# Side-chain swaps in a minibinder against a Pvc16 N-terminal domain-containing protein

The starting design was a 63-residue minibinder that laid two helices against a bacterial Pvc16 N-terminal domain-containing protein. All structures and binding effects described here were computed, not measured.

Target sequence: MIDKAFDFLKKEIYGYLSKIPELNIKNDSVIKVSSLLKLGGETELPANVIGLTLVNVEEERTVKAQTVALIDSDGRVSHVNPEIKLNLYLLVTSNFANYPTALEHLSAVIRFFQSKNVFYSQNSPTLPQSIGKLVAELYTINFEQQNHLWGSLGAKYVPSVIYRVRLLIIQEGLKTDEQAPTAAIGLTSKGV

Starting binder sequence: SVEDFLTEENRELLREFKESKNFHAAYALMMEIYQRFREENGDPEESVEALLMLLELLAKIFQ

Predicted complex (target, then binder):
Amino acid sequence: MIDKAFDFLKKEIYGYLSKIPELNIKNDSVIKVSSLLKLGGETELPANVIGLTLVNVEEERTVKAQTVALIDSDGRVSHVNPEIKLNLYLLVTSNFANYPTALEHLSAVIRFFQSKNVFYSQNSPTLPQSIGKLVAELYTINFEQQNHLWGSLGAKYVPSVIYRVRLLIIQEGLKTDEQAPTAAIGLTSKGV
Amino acid sequence: SVEDFLTEENRELLREFKESKNFHAAYALMMEIYQRFREENGDPEESVEALLMLLELLAKIFQ
Repeated sequence: MIDKAFDFLKKEIYGYLSKIPELNIKNDSVIKVSSLLKLGGETELPANVIGLTLVNVEEERTVKAQTVALIDSDGRVSHVNPEIKLNLYLLVTSNFANYPTALEHLSAVIRFFQSKNVFYSQNSPTLPQSIGKLVAELYTINFEQQNHLWGSLGAKYVPSVIYRVRLLIIQEGLKTDEQAPTAAIGLTSKGV
Repeated sequence: SVEDFLTEENRELLREFKESKNFHAAYALMMEIYQRFREENGDPEESVEALLMLLELLAKIFQ
């Protein structure tokens, strides 16, 4: 699920950036997706790439007790999906040796999300079907945390921002309602 | 606007960081200015535009 969301965002970001001639982007290898669990595999980003890194995940439920499934005891009254909201904290790093180039790429990613920060099947045909909605919001860590990261690292610097990517995960509601009496109406008489 | 958060003291620091080519300190200062703007204004759209203006300014300073 999370990997599919990141692959989707990589493609969407690349589609936007590739249309900006000043960036001279030729293919999607300019964007590298890495996960928090694979730090050993992708701990060092290649030069001249934009990194997409998951730094935190939170699960939010619209209702704590799965209100859609409040009626337990096989009632399965839960229709159309308990809504599960995942908050993915996406670190976007701009790892380019030339500082103005790094800032231009970072700014372009920010402009992309400014132009389109809500994704759903109608406006994003490649959105994974398990994701009903994806919302990206610029997430600001407090400036003390940011200052500690950047101010203490010396000459080495990587421009970056964090986006909170909220996923509305929808299970096919009809599938979760297998026992419930379908909305089928007994229009058929019991004749032969 | 974000320009109201660029105090004369901050502008002088940015000039010093440009002359010393201390990009890291300049970026950190700009992100601190952005953070304070966001905290006091609360409008997400204005905050994103403020960030973009600050990044553009920083890019011009170090080009």

Binder helix 3 set a row of leucines against the target's helical surface from Tyr99 to Gln114. Helix 2 reached mainly toward the target loops around Thr140 and Tyr157. Each mutant of the binder was compared with the parent sequence, meaning the best design up to that point.

## 1. L52F, L55D, L58W

Binder Leu52 lay against target Ser107, Ile110 and Arg111, while Leu55 met target Leu106 and Leu58 met target Leu103. The calculation strongly disfavored the mutant, which had no reliable placement. Burying aspartate beside a leucine was plausibly costly, although either aromatic could also have crowded the interface.

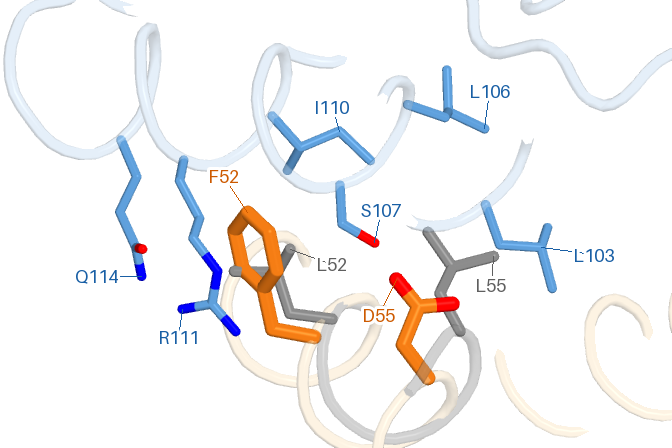
L52F and L55D overlaid on the parent pose near target Leu106, Ser107, Ile110 and Arg111, with old side chains gray, new ones orange and target residues blue. Only one of the repeated predictions is pictured each time, with dashes for its possible hydrogen bonds; the text counts only contacts that most of the models share.

## 2. L51W

Binder Leu51 rested on target Ile110. Tryptophan was expected to reduce affinity sharply, and no dependable binding arrangement emerged. Its rings probably needed more room than the site offered.

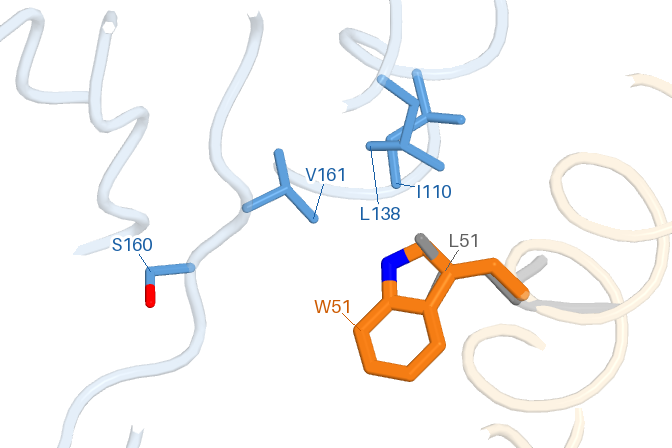
L51W with target Ile110, Leu138, Ser160 and Val161.

## 3. F23L, H24V, L52N

Binder Phe23 touched target Tyr99, His24 touched target Tyr157, and Leu52 covered target Ser107, Ile110 and Arg111. The calculation disfavored this combination. Leu23 and Val24 kept the same partners, Asn52 hydrogen-bonded to target Ser107 and Gln114, and binder Glu49 and Glu56 formed salt bridges with target Arg111. These polar gains apparently did not repay the lost hydrophobic surface.

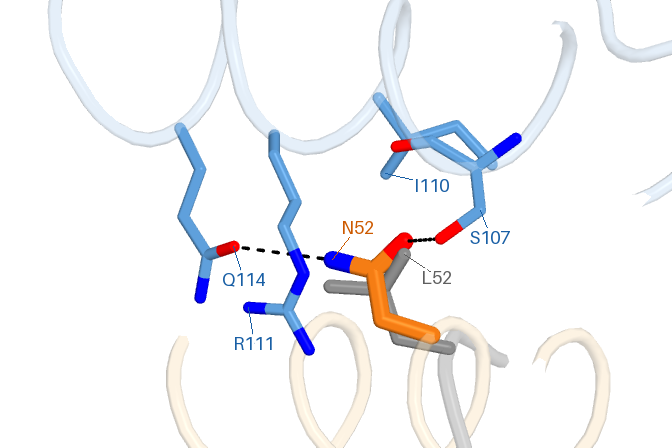
L52N with target Ser107, Ile110, Arg111 and Gln114.

## 4. E32P

Binder Glu32 leaned on target Phe143. The swap was expected to reduce affinity. Proline kept that contact, so the cost may have come from disturbing helix 2, since proline lacks the amide hydrogen that helices use for bonding.

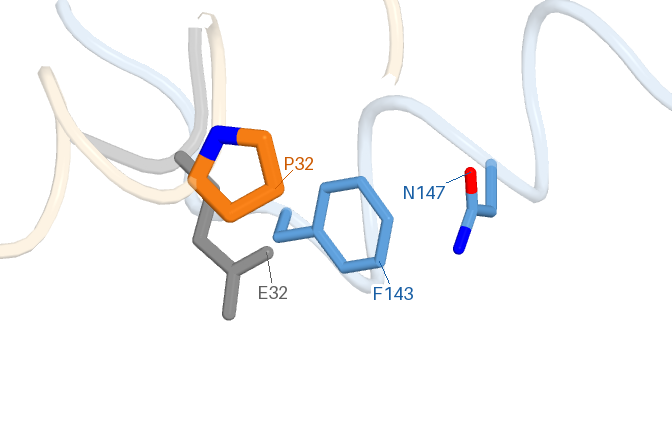
E32P with target Phe143 and Asn147.

## 5. F23Y, A28G, L58Q

Binder Phe23 and Leu58 contacted target Tyr99 and Leu103, respectively, while binder Ala28 had no consistent partner. A large reduction in affinity was expected, and the mutant could not be placed with confidence. Glutamine at a hydrophobic contact and a helix-loosening glycine were both possible causes.

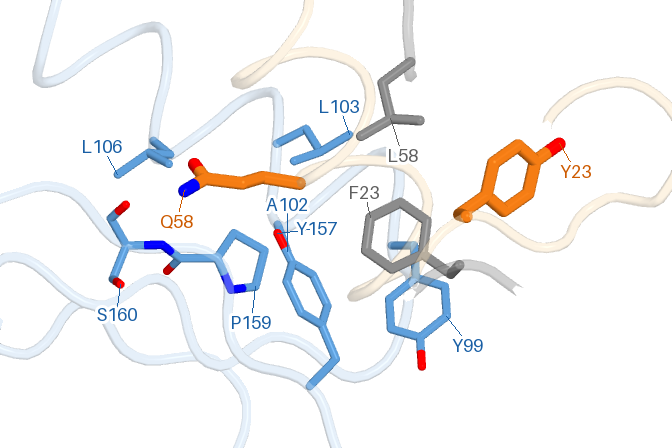
L58Q and F23Y overlaid on the parent pose near target Tyr99, Leu103, Leu106 and Pro159.

## 6. E49D, L58I, F62E

Binder Leu58 sat on target Leu103, whereas binder Glu49 and Phe62 only grazed target Gln114 and Pro100, respectively. The mutant was strongly disfavored by the calculation, and its position was uncertain. Branching near the backbone at 58 or new charge at 62 may have hurt, but no swap was isolated.

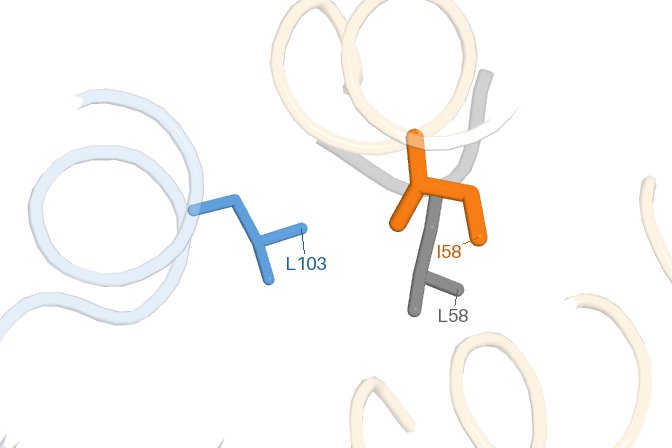
L58I with target Leu103.

## 7. E49Y

Binder Glu49 made only glancing contact with target Gln114. Predicted affinity was essentially unchanged, and the swap was not kept. Tyr49 stayed just as peripheral, although binder Phe62 settled against target Pro100. Position 49 appeared to contribute little.

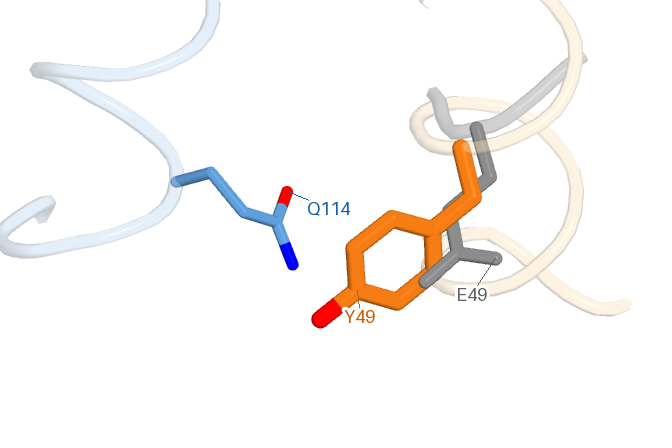
E49Y with target Gln114.

## 8. L52H

Binder Leu52 spanned target Ser107, Ile110 and Arg111. The calculation strongly disfavored histidine, even though it retained those neighbors and hydrogen-bonded to target Ser107 and Gln114. Stripping water from a polar ring may have cost more than the bonds returned.

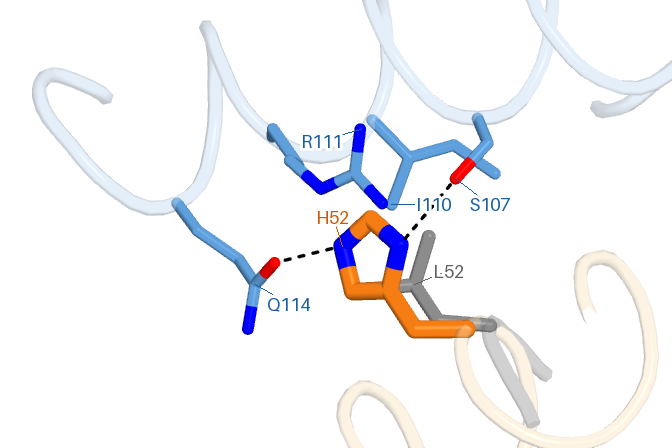
L52H with target Ser107, Ile110, Arg111 and Gln114.

## 9. Y27V

Binder Tyr27 nestled among target Leu103, Tyr157 and Pro159 and hydrogen-bonded to the backbone of target Ser160. Valine was expected to reduce affinity. It reached only Tyr157 and Pro159, suggesting that it was too short to fill the site.

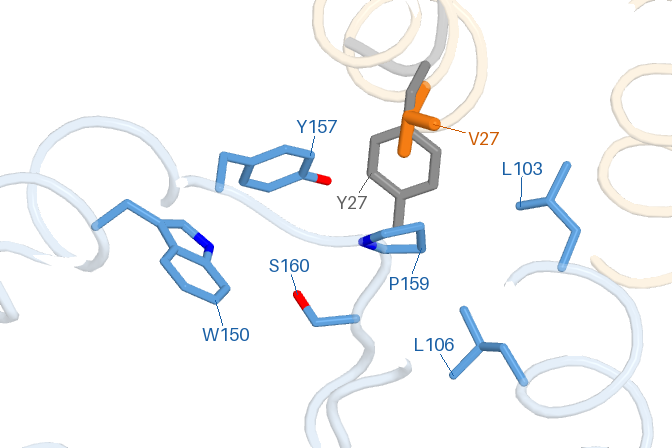
Y27V with target Leu103, Tyr157, Pro159 and Ser160.

## 10. F23A, Q35D, L52H

Binder Gln35 touched target Thr140 and Asn142 and bonded to the target Ile141 backbone. Binder Phe23 met target Tyr99, and Leu52 covered the patch around target Ile110. The calculation disfavored the mutant. Ala23 kept its partner and added a backbone hydrogen bond to it, Asp35 retained only Thr140, and His52 again bonded to target Ser107 and Gln114. The contacts did not clearly explain why the penalty was milder than for L52H alone.

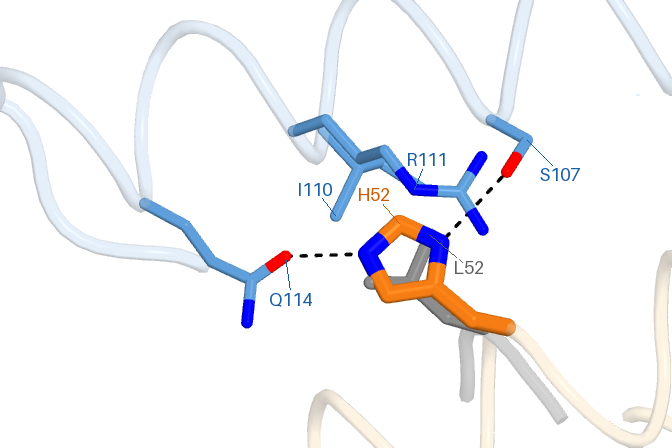
L52H beside target Ser107, Ile110, Arg111 and Gln114.

## 11. L52M

Binder Leu52 contacted target Ser107, Ile110 and Arg111. Reduced affinity was expected with methionine, which traded Ser107 for target Gln114 while binder Glu56 made polar contacts with Ser107 and Arg111. Leucine's compact shape therefore seemed to matter, beyond its hydrophobicity.

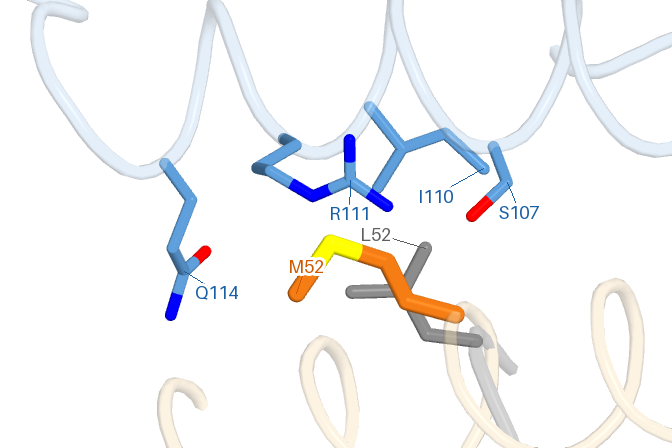
L52M with target Ser107, Ile110, Arg111 and Gln114.

## 12. Q35R

Binder Gln35 lay along target Thr140 and Asn142, bonded to the target Ile141 backbone. Arginine was expected to enhance affinity, and this mutant became the parent sequence. Arg35 kept only Thr140 of those partners but hydrogen-bonded to target Gln146, while binder His24 loosened from target Tyr157. A longer hydrogen-bond donor probably suited this polar patch.

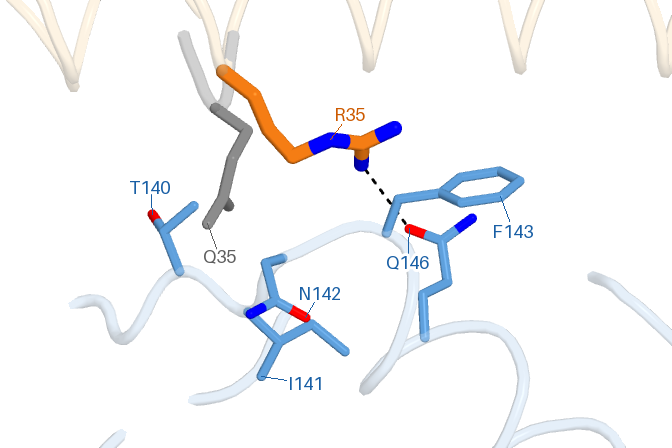
Q35R with target Thr140, Ile141, Asn142, Phe143 and Gln146.

## 13. H24P, Y27A, L52R

Binder His24 now only brushed target Tyr99 and Tyr157. Binder Tyr27 bridged target Leu103 and the Tyr157 loop, and Leu52 adjoined target Ser107, Ile110 and Arg111. The calculation strongly disfavored these swaps. Pro24 and Ala27 touched only Tyr157, and Arg52 approached the like-charged Arg111. Lost ring packing and charge repulsion likely outweighed contacts gained elsewhere on helix 3.

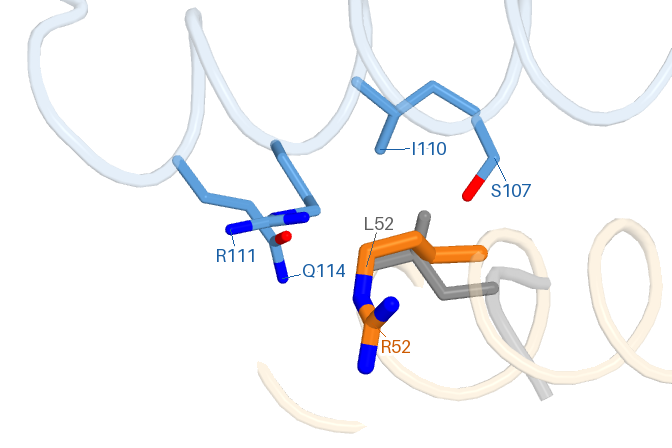
L52R with target Ser107, Ile110, Arg111 and Gln114.

## 14. Y27V, L51F, L55D

Binder Tyr27 engaged target Leu103 and the Tyr157 loop, while binder Leu51 and Leu55 met target Ile110 and Leu106, respectively. The swaps were expected to reduce affinity greatly. The binder moved to a different surface, including target Met1, Ile2 and Ile84, where its Asp55 lay near the like-charged target Asp3. The move suggested that the original hydrophobic fit had been lost.

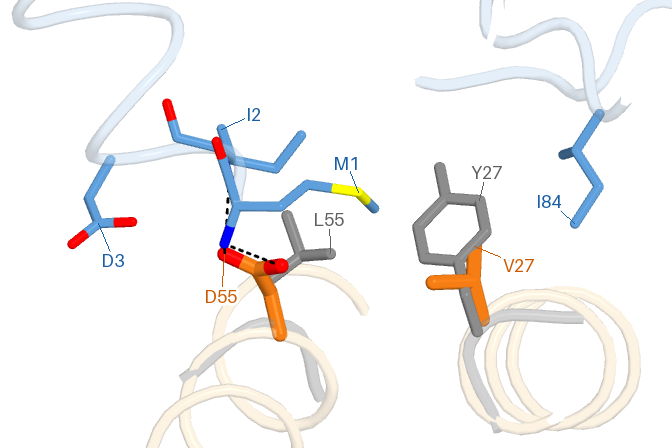
Y27V and L55D near target Met1, Ile2, Asp3 and Ile84, with the parent binder overlaid on the new pose.

## 15. Y27L

Binder Tyr27 contacted target Leu103, Tyr157 and Pro159 and bonded to the target Ser160 backbone. The calculation was about neutral toward leucine, so the parent sequence stayed. Leu27 lined target Tyr157, Val158 and Pro159 without that hydrogen bond, implying that sufficient nonpolar bulk could substitute for it.

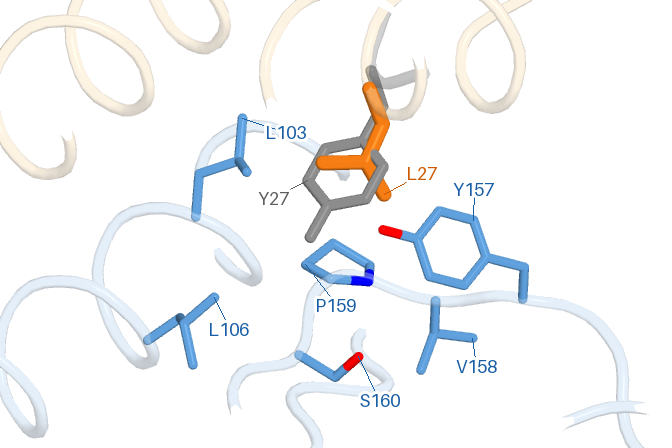
Y27L with target Leu103, Tyr157, Val158, Pro159 and Ser160.

## 16. H24P, Y27F, S47Q

Binder His24 skimmed target Tyr99 and Tyr157, Tyr27 lay between target Leu103 and the Tyr157 loop, and binder Ser47 had no lasting contact. The mutant was favored by the calculation and became the parent sequence.

Phe27 lost the hydroxyl bond but fitted among target Leu103, Leu106, Tyr157, Pro159 and Ser160. Pro24 met target Lys156, binder Ala28 met target Tyr157, and Arg35 bonded to the target Ile141 backbone. Binder Phe23 left target Leu103 and Pro159, and binder Tyr34 lost its bond to target Thr140. A better-seated nonpolar ring was a plausible explanation, but no single swap could be credited.

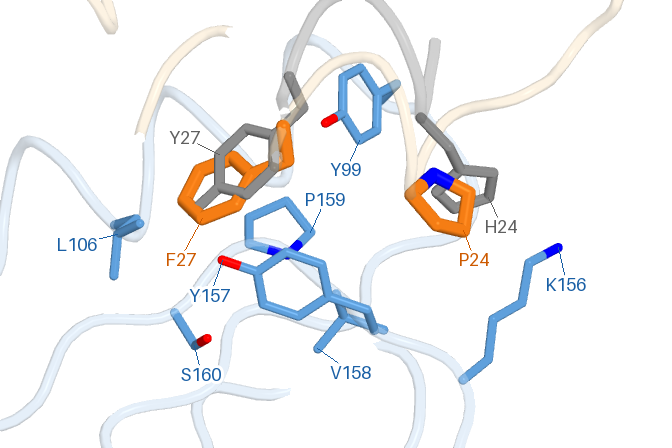
Y27F and H24P with target Leu106, Lys156, Tyr157, Pro159 and Ser160.

## 17. F23P

Binder Phe23 rested against target Tyr99 and bonded to it through its own backbone. Proline was expected to reduce affinity. Both interactions persisted, so the contacts offered no clear explanation, though a smaller buried surface may have contributed.

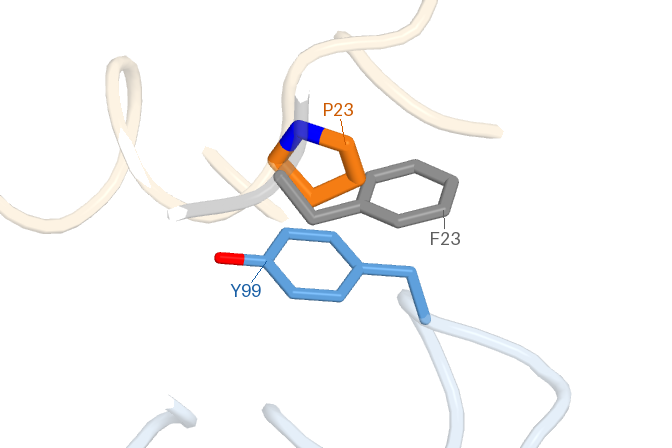
F23P with target Tyr99.

## 18. L51V

Binder Leu51 sat against target Ile110 and Leu138. The calculation disfavored valine. It kept both partners, although binder Pro24 lost target Lys156. Together with L51W, this suggested a site that valine underfilled and tryptophan overfilled.

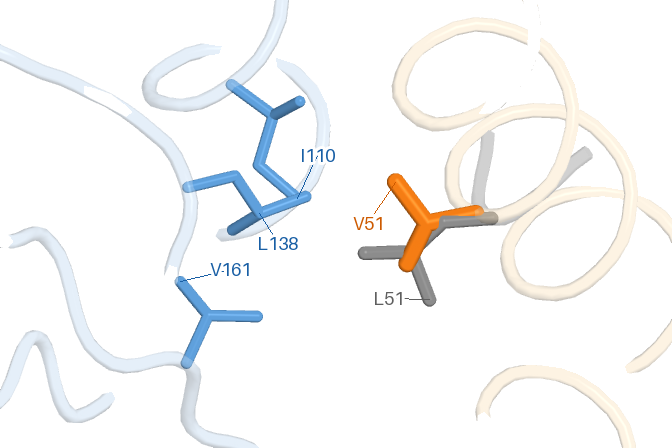
L51V with target Ile110, Leu138 and Val161.

## The resulting design and the target's preferences

The best design was mutant 16, carrying H24P, Y27F, Q35R and S47Q. The calculation strongly favored it over the start, and its interface was predicted with confidence.

Final binder sequence: SVEDFLTEENRELLREFKESKNFPAAFALMMEIYRRFREENGDPEEQVEALLMLLELLAKIFQ

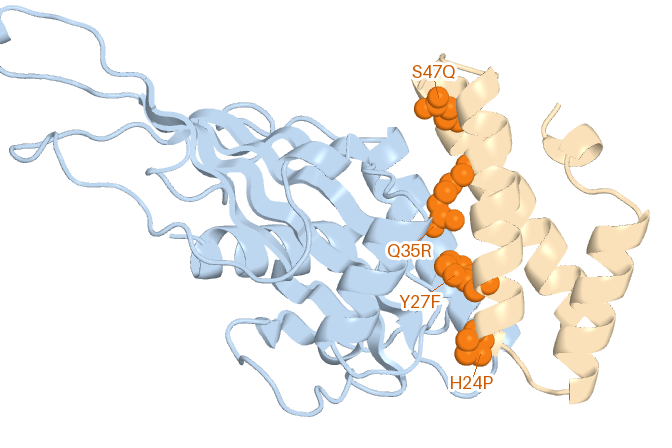
The final complex, with the target pale blue, the binder pale orange and side chains that differ from the start shown as orange spheres.

The predictions favored a hydrophobic face of binder leucines 51, 52, 55 and 58 against target Leu103, Leu106, Ile110 and Leu138. Single swaps supported leucine at 51 and 52, whereas 55 and 58 were changed only in combinations. On helix 2, they favored a sizable nonpolar side chain at 27, phenylalanine at 23 beside target Tyr99, and a long hydrogen-bond donor, arginine, at 35 near target Gln146.

The predictions argued against shrinking position 27 to valine, resizing 51, or placing proline at 23 or 32, although proline was accommodated at 24. Every mutant with a polar or charged residue in the leucine face was disfavored, even when it gained hydrogen bonds.